Side-chain changes in a nanobody against an EexN family lipoprotein

The target, an EexN family lipoprotein from Sphingomonadaceae: MRACLPLTAVALALATGACTSEPRGKDHFERHPDELAAVLKACADGTHNVPQECANAADVDILRKARGSLGQ

The starting binder, a 123-residue nanobody: EVQLVESGGRLVRTGGSLRLSCAASGFTSSTKMVGWFRQAPGKEREVVAAIFTRDGGTWHADFVKGRFTISRDNAKNTVYLQMNSLKPEDTAVYYCAALPGKSYTNFDVTYYWGQGTQVTVSS

The predicted pose of the binder on its target:
């Protein structure tokens, strides 16, 4: 369970108003290979500013390559 | 060099439980994933479950979800596969393997397969 913790200051509340949803997990990328491919490319290009998604996507990529290797 | 030794396979009855162990030795700091794989007679080898070293997260194939659980004991460098509600179709040789990986510059640090451990599930 993850939630954005509100800050007490009004000005800080505006900054935290850009708090995004939780990063997409490994299960999500397993189910959505189009999103996996897009995130992997954006992370490689340095344009994906969600480091947790880059890490999750990289893990799924390793798994998918391992599964494909066995299928050969 | 990484060496992997599987153990724990044996004959069990349908509905039974069994825990497999994969003991790792040697240097594994570049290992990104440890996986359990199986090969039944006349079938291709398939990935059953995996555990990722970065965050300890796990993955399970749909055909084993709810029945098998992969886990790791870092102190013993051992990865386990707990198998419950076993079915005759789970009969196979089970292998563990350590797989490397990195972003887009995957490193092949050494793929080591154990010799496998036989699991047989009787009717």
């Amino acid at each position: 369970m993850r939630a954005c913790l509100p800050l007490t200051a009004v000005a800080l509340a505006l900054a935290t108003g850009a708090c995004t949803s939780e990063p997409r997990g490994k299960d999500h990328f397993e189910r959505h290979p189009d999103e996996l491919a897009a995130v992997l490319k954006a992370c490689a290009d340095g344009t994906h500013n969600v480091p947790q998604e880059c890490a999750n996507a990289a893990d799924v990529d390793i798994l998918r390559k391992a599964r494909g290797s066995l299928g050969q | 060099e990484v060496q992997l030794v599987e153990s724990g396979g044996r004959l069990v009855r349908t509905g039974g439980s069994l825990r497999l162990s994969c003991a790792a030795s040697g240097f594994t700091s570049s290992t990104k994933m440890v996986g359990w794989f199986r090969q039944a007679p006349g079938k291709e080898r398939e990935v059953v479950a995996a555990i990722f070293t970065r965050d300890g997260g796990t993955w399970h194939a749909d055909f084993v979800k709810g029945r098998f659980t992969i886990s790791r004991d870092n102190a013993k460098n051992t990865v386990y596969l707990q198998m419950n509600s076993l079915k005759p179709e789970d009969t196979a040789v089970y292998y563990c393997a350590a797989l490397p990986g990195k972003s887009y510059t995957n490193f092949d640090v050494t793929y080591y397969w154990g010799q496998g451990t036989q699991v047989t599930v009787s009717s």

The site is largely helical. The binder's CDR2 loop meets a charged patch formed by target Lys26, Glu30 and Asp59. Its CDR1, CDR3 and framework rest along target Ile62, Leu63, Ala66, Arg67 and Leu70.

All structures and shifts in binding here are predicted, not measured. Each trial alters the template, meaning the best design so far. Numbering is sequential along each chain, not an antibody scheme, and residues belong to the binder unless marked as the target's.

Q: In trial 1, is p.Lys32Tyr with p.Asp55Arg and p.Tyr104Asp predicted to weaken the interaction?

A: Yes, the modelled interaction weakens, and the template stays. In the template, Lys32 rests against target Ile62, Asp55 forms a salt bridge with target Lys26, and Tyr104 grazes target Leu40, Cys43 and Ala44. Arginine could turn that bridge into repulsion, but the variant cannot be placed reliably and no change is isolated.

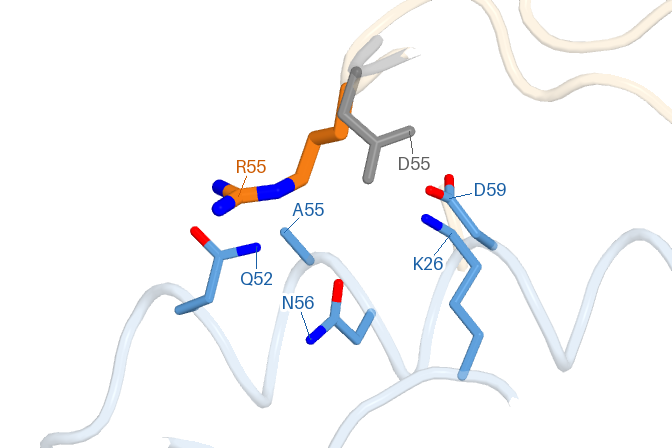
The p.Asp55Arg change overlaid on the template's pose, with the old side chain gray, the new one orange, and target residues including Lys26 and Asp59 blue. Here and below, any dashes link polar atoms that lie close in one sampled model; the text follows the consensus of the predictions, so the two can differ.

Q: For trial 2, may I ask whether the variant with p.Arg54Ala and p.Gly101Leu is predicted to bind less or more avidly than the template?

A: Less avidly, so neither is kept. Arg54 pairs with target Asp59, hydrogen-bonds to target Asn56 and leans on target Ala55. Alanine cannot supply those polar contacts, and leucine may crowd the spot where Gly101 brushes target Ile62. Without a dependable pose, both explanations are inferences.

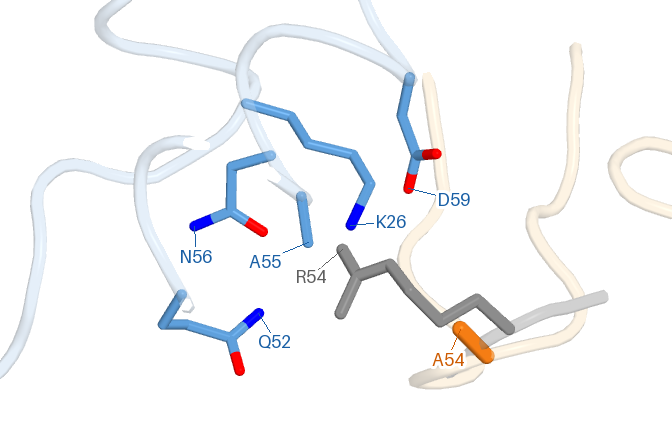
The p.Arg54Ala change beside target Ala55, Asn56 and Asp59.

Q: Is the trial 3 variant, p.Asp55Glu with p.Asn106Gln, worth synthesizing if my goal is tighter binding?

A: No, it is predicted to bind worse. Each change preserves the chemistry while adding one carbon. Asp55 lies near both the attractive target Lys26 and the repulsive target Asp59, so reach may matter, whereas Asn106 has no lasting contact. The variant's placement is too uncertain to settle the cause.

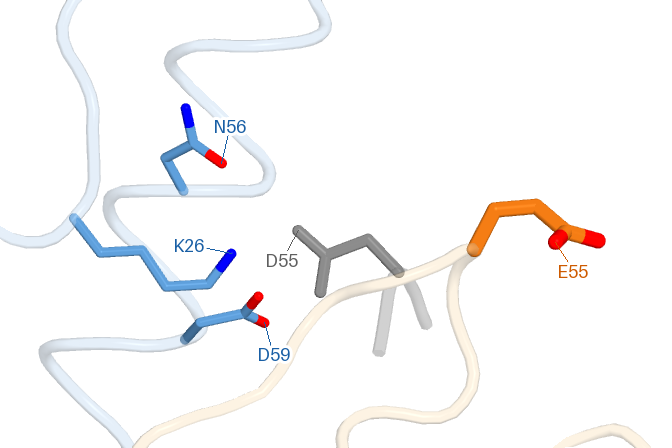
The p.Asp55Glu change with target Lys26, Asn56 and Asp59.

Q: In trial 4, is p.Phe52His with p.Tyr104Ser expected to enhance or reduce affinity?

A: It is expected to reduce it greatly. Phe52 lies against target Lys26 and Asp59, and histidine offers a smaller, more polar ring. Serine also removes the ring of Tyr104, which skims the target. Lost packing is plausible, though no trustworthy pose shows it.

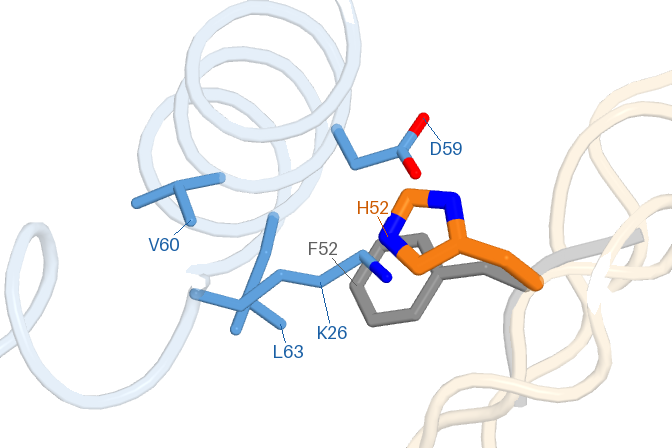
The p.Phe52His change overlaid on the template's pose, near target Lys26, Asp59 and Leu63.

Q: True or false for trial 5: combining p.Arg54Asn, p.Gly57Asp and p.Tyr104Ile strengthens predicted binding.

A: False; computed binding gets weaker, and the starting design remains the template. Asparagine cannot keep Arg54's salt bridge to target Asp59, and Asp57 adds negative charge near that same patch, where glycine only grazes target Lys26. Isoleucine replaces the lightly touching Tyr104. No clear pose emerges to separate these effects.

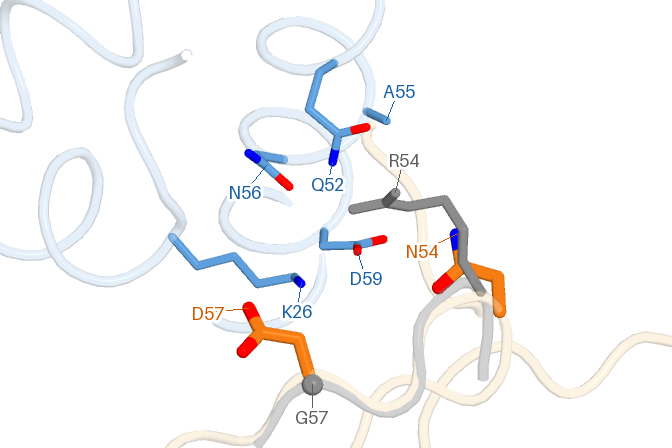
The p.Arg54Asn and p.Gly57Asp changes overlaid on the template's pose, near target Lys26, Asn56 and Asp59.

Q: In trial 6, does p.Tyr111Phe weaken the modelled interaction?

A: No, the predicted interaction tightens, and this variant becomes the template. Tyr111 has no steady contact, whereas Phe111 settles against target Ala66. Removing the hydroxyl probably suits that small nonpolar surface.

Elsewhere, Phe52 reaches target Ile62, Val109 meets target Ser69, and the binder's Lys65 forms a salt bridge with target Asp27. Met33 leaves target Leu63, while Arg54 loses both its hydrogen bond to target Asn56 and its unfavorable closeness to target Lys26.

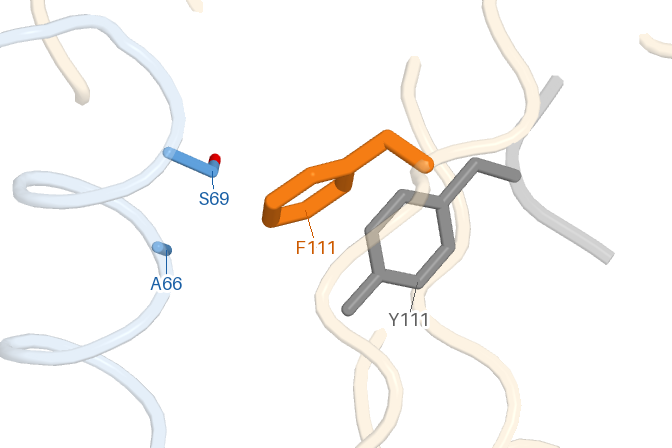
The p.Tyr111Phe change beside target Ala66 and Ser69.

Q: For trial 7, could you tell me whether the p.Phe52Ile variant is predicted to bind less or more avidly than the template?

A: Far less avidly, so it is dropped. The Phe52 ring spans target Lys26, Asp59, Ile62 and Leu63. The variant has no reliable pose, but this lone change suggests that hydrophobicity is not enough: branched isoleucine may fit poorly, and it offers no polar bond in exchange.

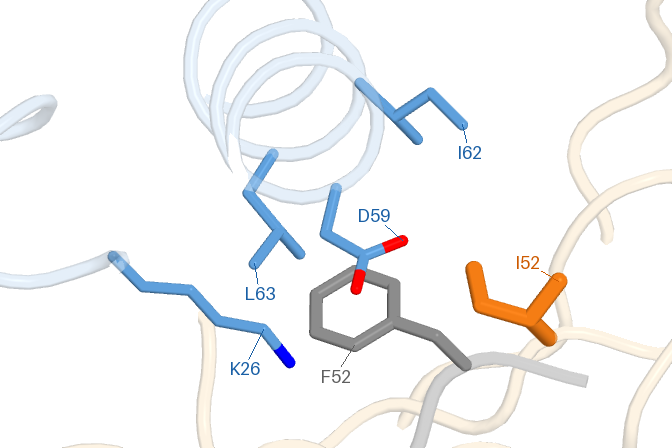
The p.Phe52Ile change among target Lys26, Asp59, Ile62 and Leu63.

Q: Is the trial 8 variant, p.Phe52Gln with p.Val109Phe, worth making for tighter binding?

A: No, it is expected to bind much worse. Glutamine gives up the ring's broad contact, and phenylalanine may be too bulky where Val109 fits against target Lys65 and Ser69. With the bound arrangement unresolved, either could be responsible.

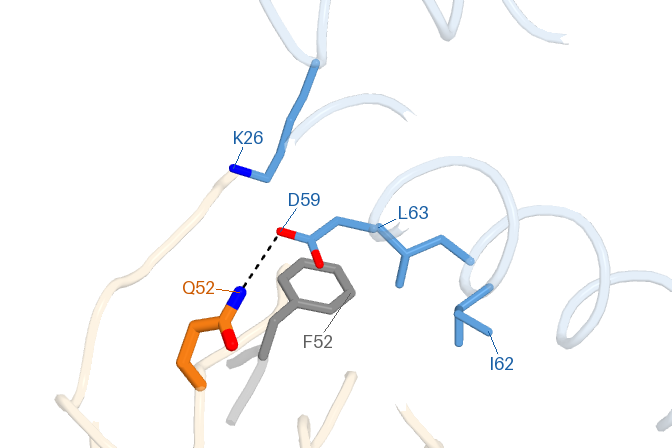
The p.Phe52Gln change with target Lys26, Asp59, Ile62 and Leu63.

Q: In trial 9, is p.Met33Val with p.Asp55Thr expected to be affinity-enhancing or affinity-reducing?

A: It is expected to be strongly reducing. Met33 now rests on target Ile62, which the shorter valine may not reach. Threonine removes Asp55's like charge near target Asp59, yet any benefit is evidently outweighed. No credible pose shows how.

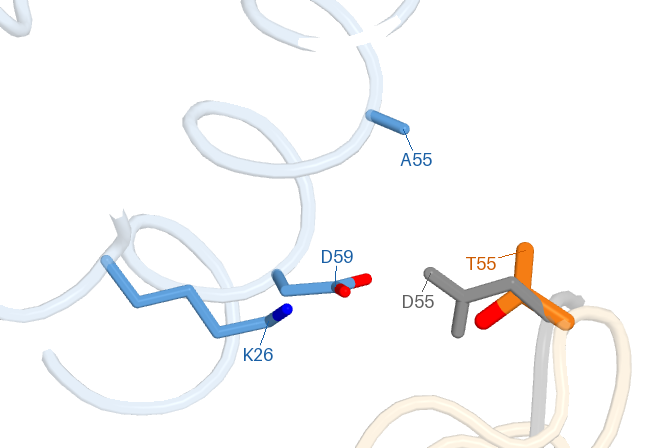
The p.Asp55Thr change near target Lys26, Ala55 and Asp59.

Q: True or false for trial 10: p.Gly57Ser with p.Lys102Glu strengthens modelled binding.

A: True, predicted binding improves, and both enter the template. Gly57 has no steady contact, but Ser57 hydrogen-bonds to target Lys26 and Asp59, as suits a hydroxyl that can both accept and donate. Tyr104 gains a hydrogen bond to target Lys65, while Val109 leaves target Ser69. Neither residue at 102 holds a contact, so serine is the likelier contributor, although the charge reversal is not tested separately.

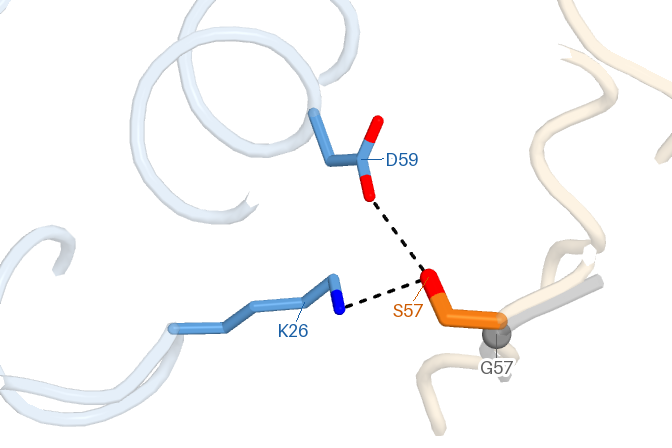
The p.Gly57Ser change beside target Lys26 and Asp59.

Q: In trial 11, is p.Ser57Lys predicted to weaken the interaction?

A: Yes, greatly, so serine stays. Lys57 loses the serine's hydrogen bonds and merely brushes target Lys26, whose positive charge probably repels it. Asp55 regains its bridge to that lysine, but Phe52 leaves target Ile62, binder Lys65 parts from target Asp27, and Tyr104 loses its bond to target Lys65.

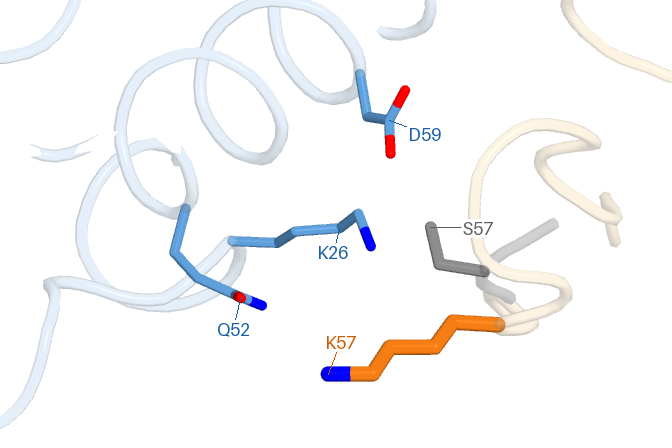
The p.Ser57Lys change with target Lys26, Gln52 and Asp59.

Q: For trial 12, may I ask whether p.Arg54Tyr with p.Phe111Leu is predicted to make the template bind less or more avidly?

A: More avidly, and both are carried forward. Position 54 touches the target only lightly before and after, and Leu111 keeps the contact with target Ala66. Leu99 gains packing against target Ile62, and a backbone hydrogen bond between Thr105 and target Lys65 replaces the bond from Tyr104. CDR3 may sit better, but the changed residues' own contacts do not explain the gain.

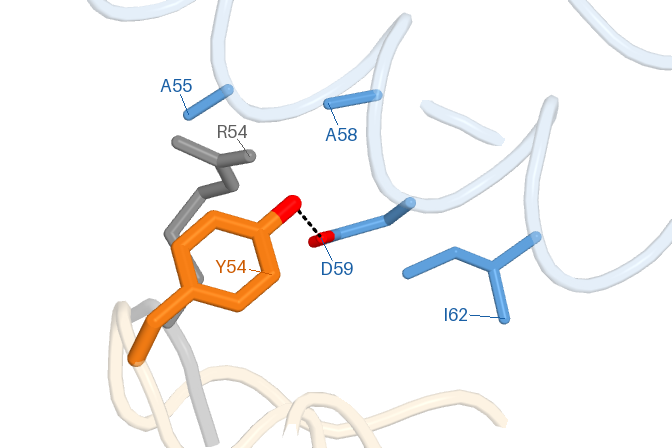
The p.Arg54Tyr change near target Ala55, Ala58 and Asp59.

Q: Is the trial 13 variant, with p.Asp55Ser, p.Ser57Tyr and p.Leu111Tyr, worth synthesizing for tighter binding?

A: No, its predicted binding is far worse. Although Ser55 removes a like charge near target Asp59, Tyr57 is probably too large to reproduce serine's hydrogen bonds, and Tyr111 returns a hydroxyl to the position facing target Ala66. These remain inferences, since the variant has no settled pose.

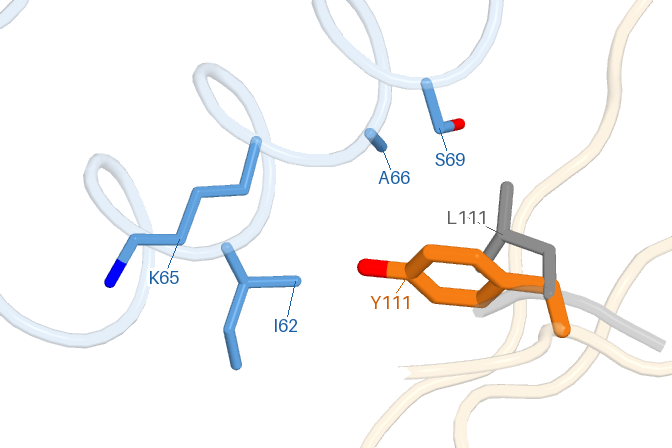
The p.Leu111Tyr change overlaid on the template's pose, near target Lys65, Ala66 and Ser69.

Q: In trial 14, are p.Tyr54Arg, p.Phe107Thr and p.Leu111Phe together expected to enhance or reduce affinity?

A: They are expected to reduce it sharply. Arg54 lies against target Ala55 and Phe111 against target Ala66, while Thr107 loses Phe107's faint contact with target Lys65. The variant undoes trial 12 and removes a CDR3 ring, but these modest contact differences do not account for so large a drop.

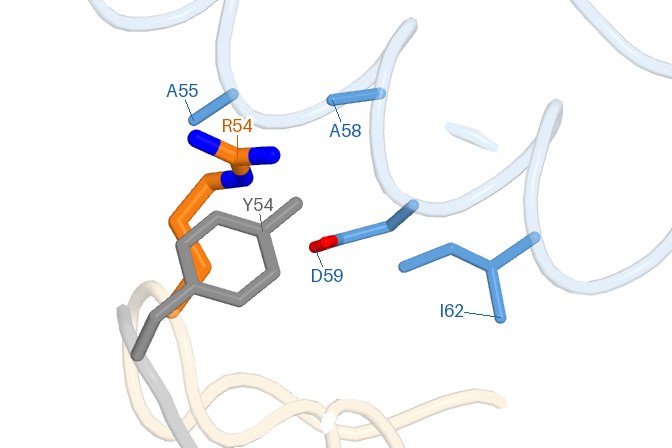
The p.Tyr54Arg change beside target Ala55, Ala58 and Asp59.

Q: True or false for trial 15: p.Thr105Tyr strengthens computed binding.

A: False; predicted binding gets weaker, and threonine stays. Tyr105 makes no steady contact, and the backbone hydrogen bonds linking positions 105 and 106 to target Lys65 disappear. Packing shifts elsewhere too, with Lys32 replacing Leu99 against target Ile62. The larger side chain may disturb the loop shape that supports those bonds.

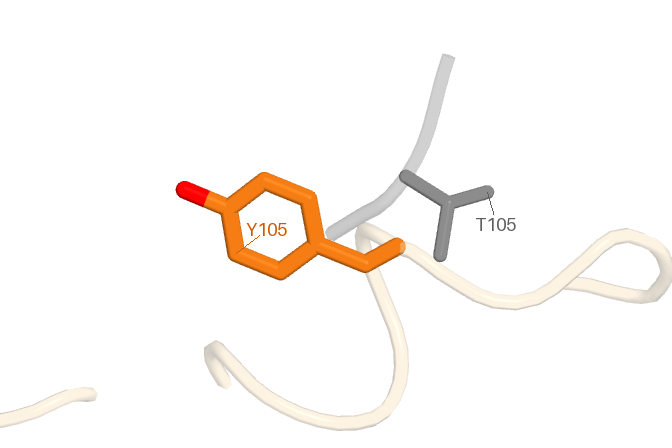
The p.Thr105Tyr change, with no target residue near enough to draw.

Q: In trial 16, does p.Phe52Gly with p.Asp108Trp and p.Val109Tyr weaken the predicted interaction?

A: Yes, it weakens greatly. Glycine removes Phe52's packing without offering a side chain in return. Large rings also arrive where Asp108 grazes target Lys65 and Val109 nestles against target Lys65 and Ala66. A gap and crowding are both plausible, but the variant cannot be positioned with confidence.

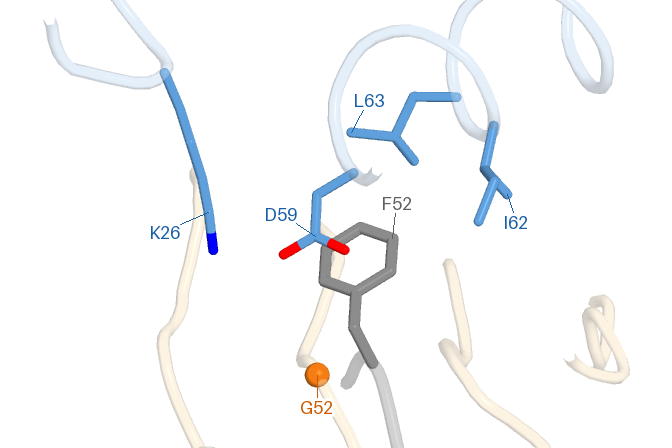
The p.Phe52Gly change among target Lys26, Asp59, Ile62 and Leu63.

Q: For trial 17, could you say whether the p.Val109Lys variant is expected to bind less or more avidly than the template?

A: Much less avidly, so valine stays. Lys109 loses the packing against target Lys65 and Ala66. Thr105 and Asn106 lose their backbone hydrogen bonds with target Lys65, and Tyr104 its bond to target Asp61. A positive charge beside the target's lysine probably pushes the loop away.

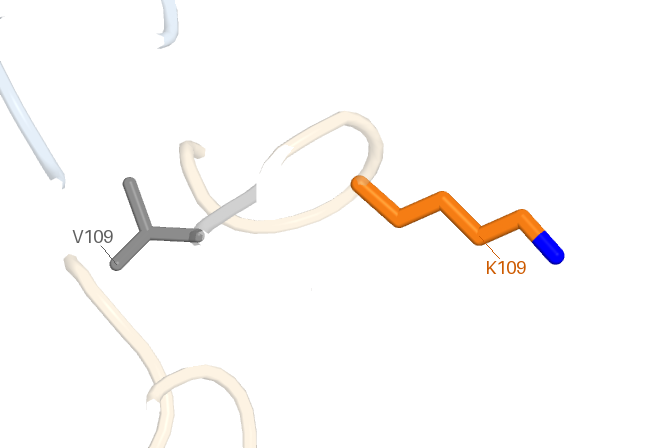
The p.Val109Lys change with the template overlaid on the new pose and no target residue near enough to draw.

Q: Is the trial 18 variant, with p.Phe52Asn, p.Tyr54Arg and p.Asp55Asn, worth synthesizing if I want tighter binding?

A: Yes, likely worth it: predicted binding improves, and it becomes the template. Asn52 trades the ring's packing for a hydrogen bond to target Asp59, and Asn55 removes a negative charge near that same residue. Neither Arg54 nor Asn55 holds a steady contact.

Lys32, Met33 and Phe107 gain packing against target Ile62, Asp59 and Lys65, respectively. Ser57 loses its bond to target Asp59, Tyr104 its bond to target Asp61, and Arg45 its contact with target Leu70. A better polar match around target Asp59 may explain the gain, but no single change can be credited.

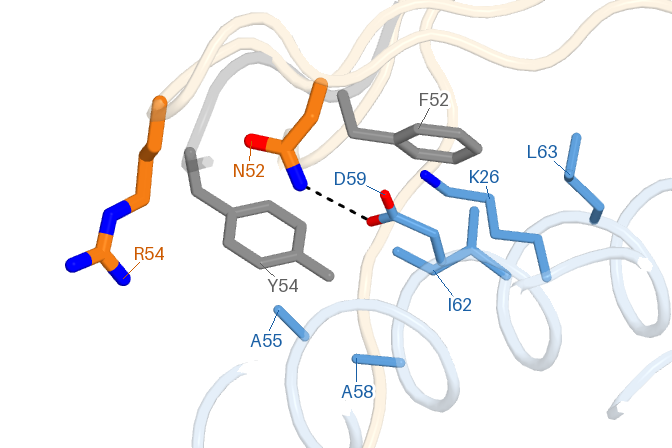
The p.Phe52Asn and p.Tyr54Arg changes near target Lys26, Ala55, Asp59 and Ile62.

The best design overall comes from trial 18: EVQLVESGGRLVRTGGSLRLSCAASGFTSSTKMVGWFRQAPGKEREVVAAINTRNGSTWHADFVKGRFTISRDNAKNTVYLQMNSLKPEDTAVYYCAALPGESYTNFDVTLYWGQGTQVTVSS

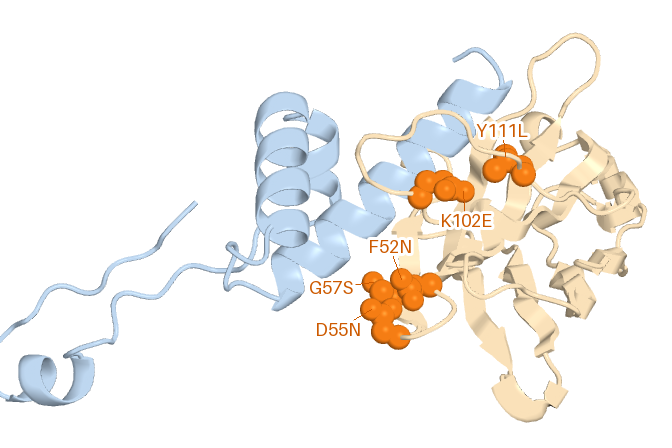
The whole final complex, with the target pale blue, the binder pale orange, and side chains that differ from the start as orange spheres.

This design carries p.Phe52Asn, p.Asp55Asn, p.Gly57Ser, p.Lys102Glu and p.Tyr111Leu. It is predicted to bind far better than the start, with a confidently modelled interface.

At the charged patch, the predictions favor compact, neutral hydrogen-bonding side chains: Ser57 for target Lys26, and Asn52, accompanied by Arg54 and Asn55, for target Asp59. Phenylalanine also serves at 52. Trp59 and binder Lys65, never varied, bond to target Glu30 and Asp27, respectively.

Along the helix, they favor close packing: Lys32, Met33 and Leu99 on target Ile62, leucine or phenylalanine at 111 on target Ala66, and Phe37 and Trp113 on target Leu70. CDR3 holds target Lys65 through backbone hydrogen bonds at 103, 104 and 106 and packing from Phe107 and Val109, while Tyr104 covers target Leu40, Lys41 and Ala44.

The clearest things to avoid, by these predictions, are lysine at 57 or 109, where the target already presents a lysine, isoleucine at 52, and tyrosine at 105 or 111.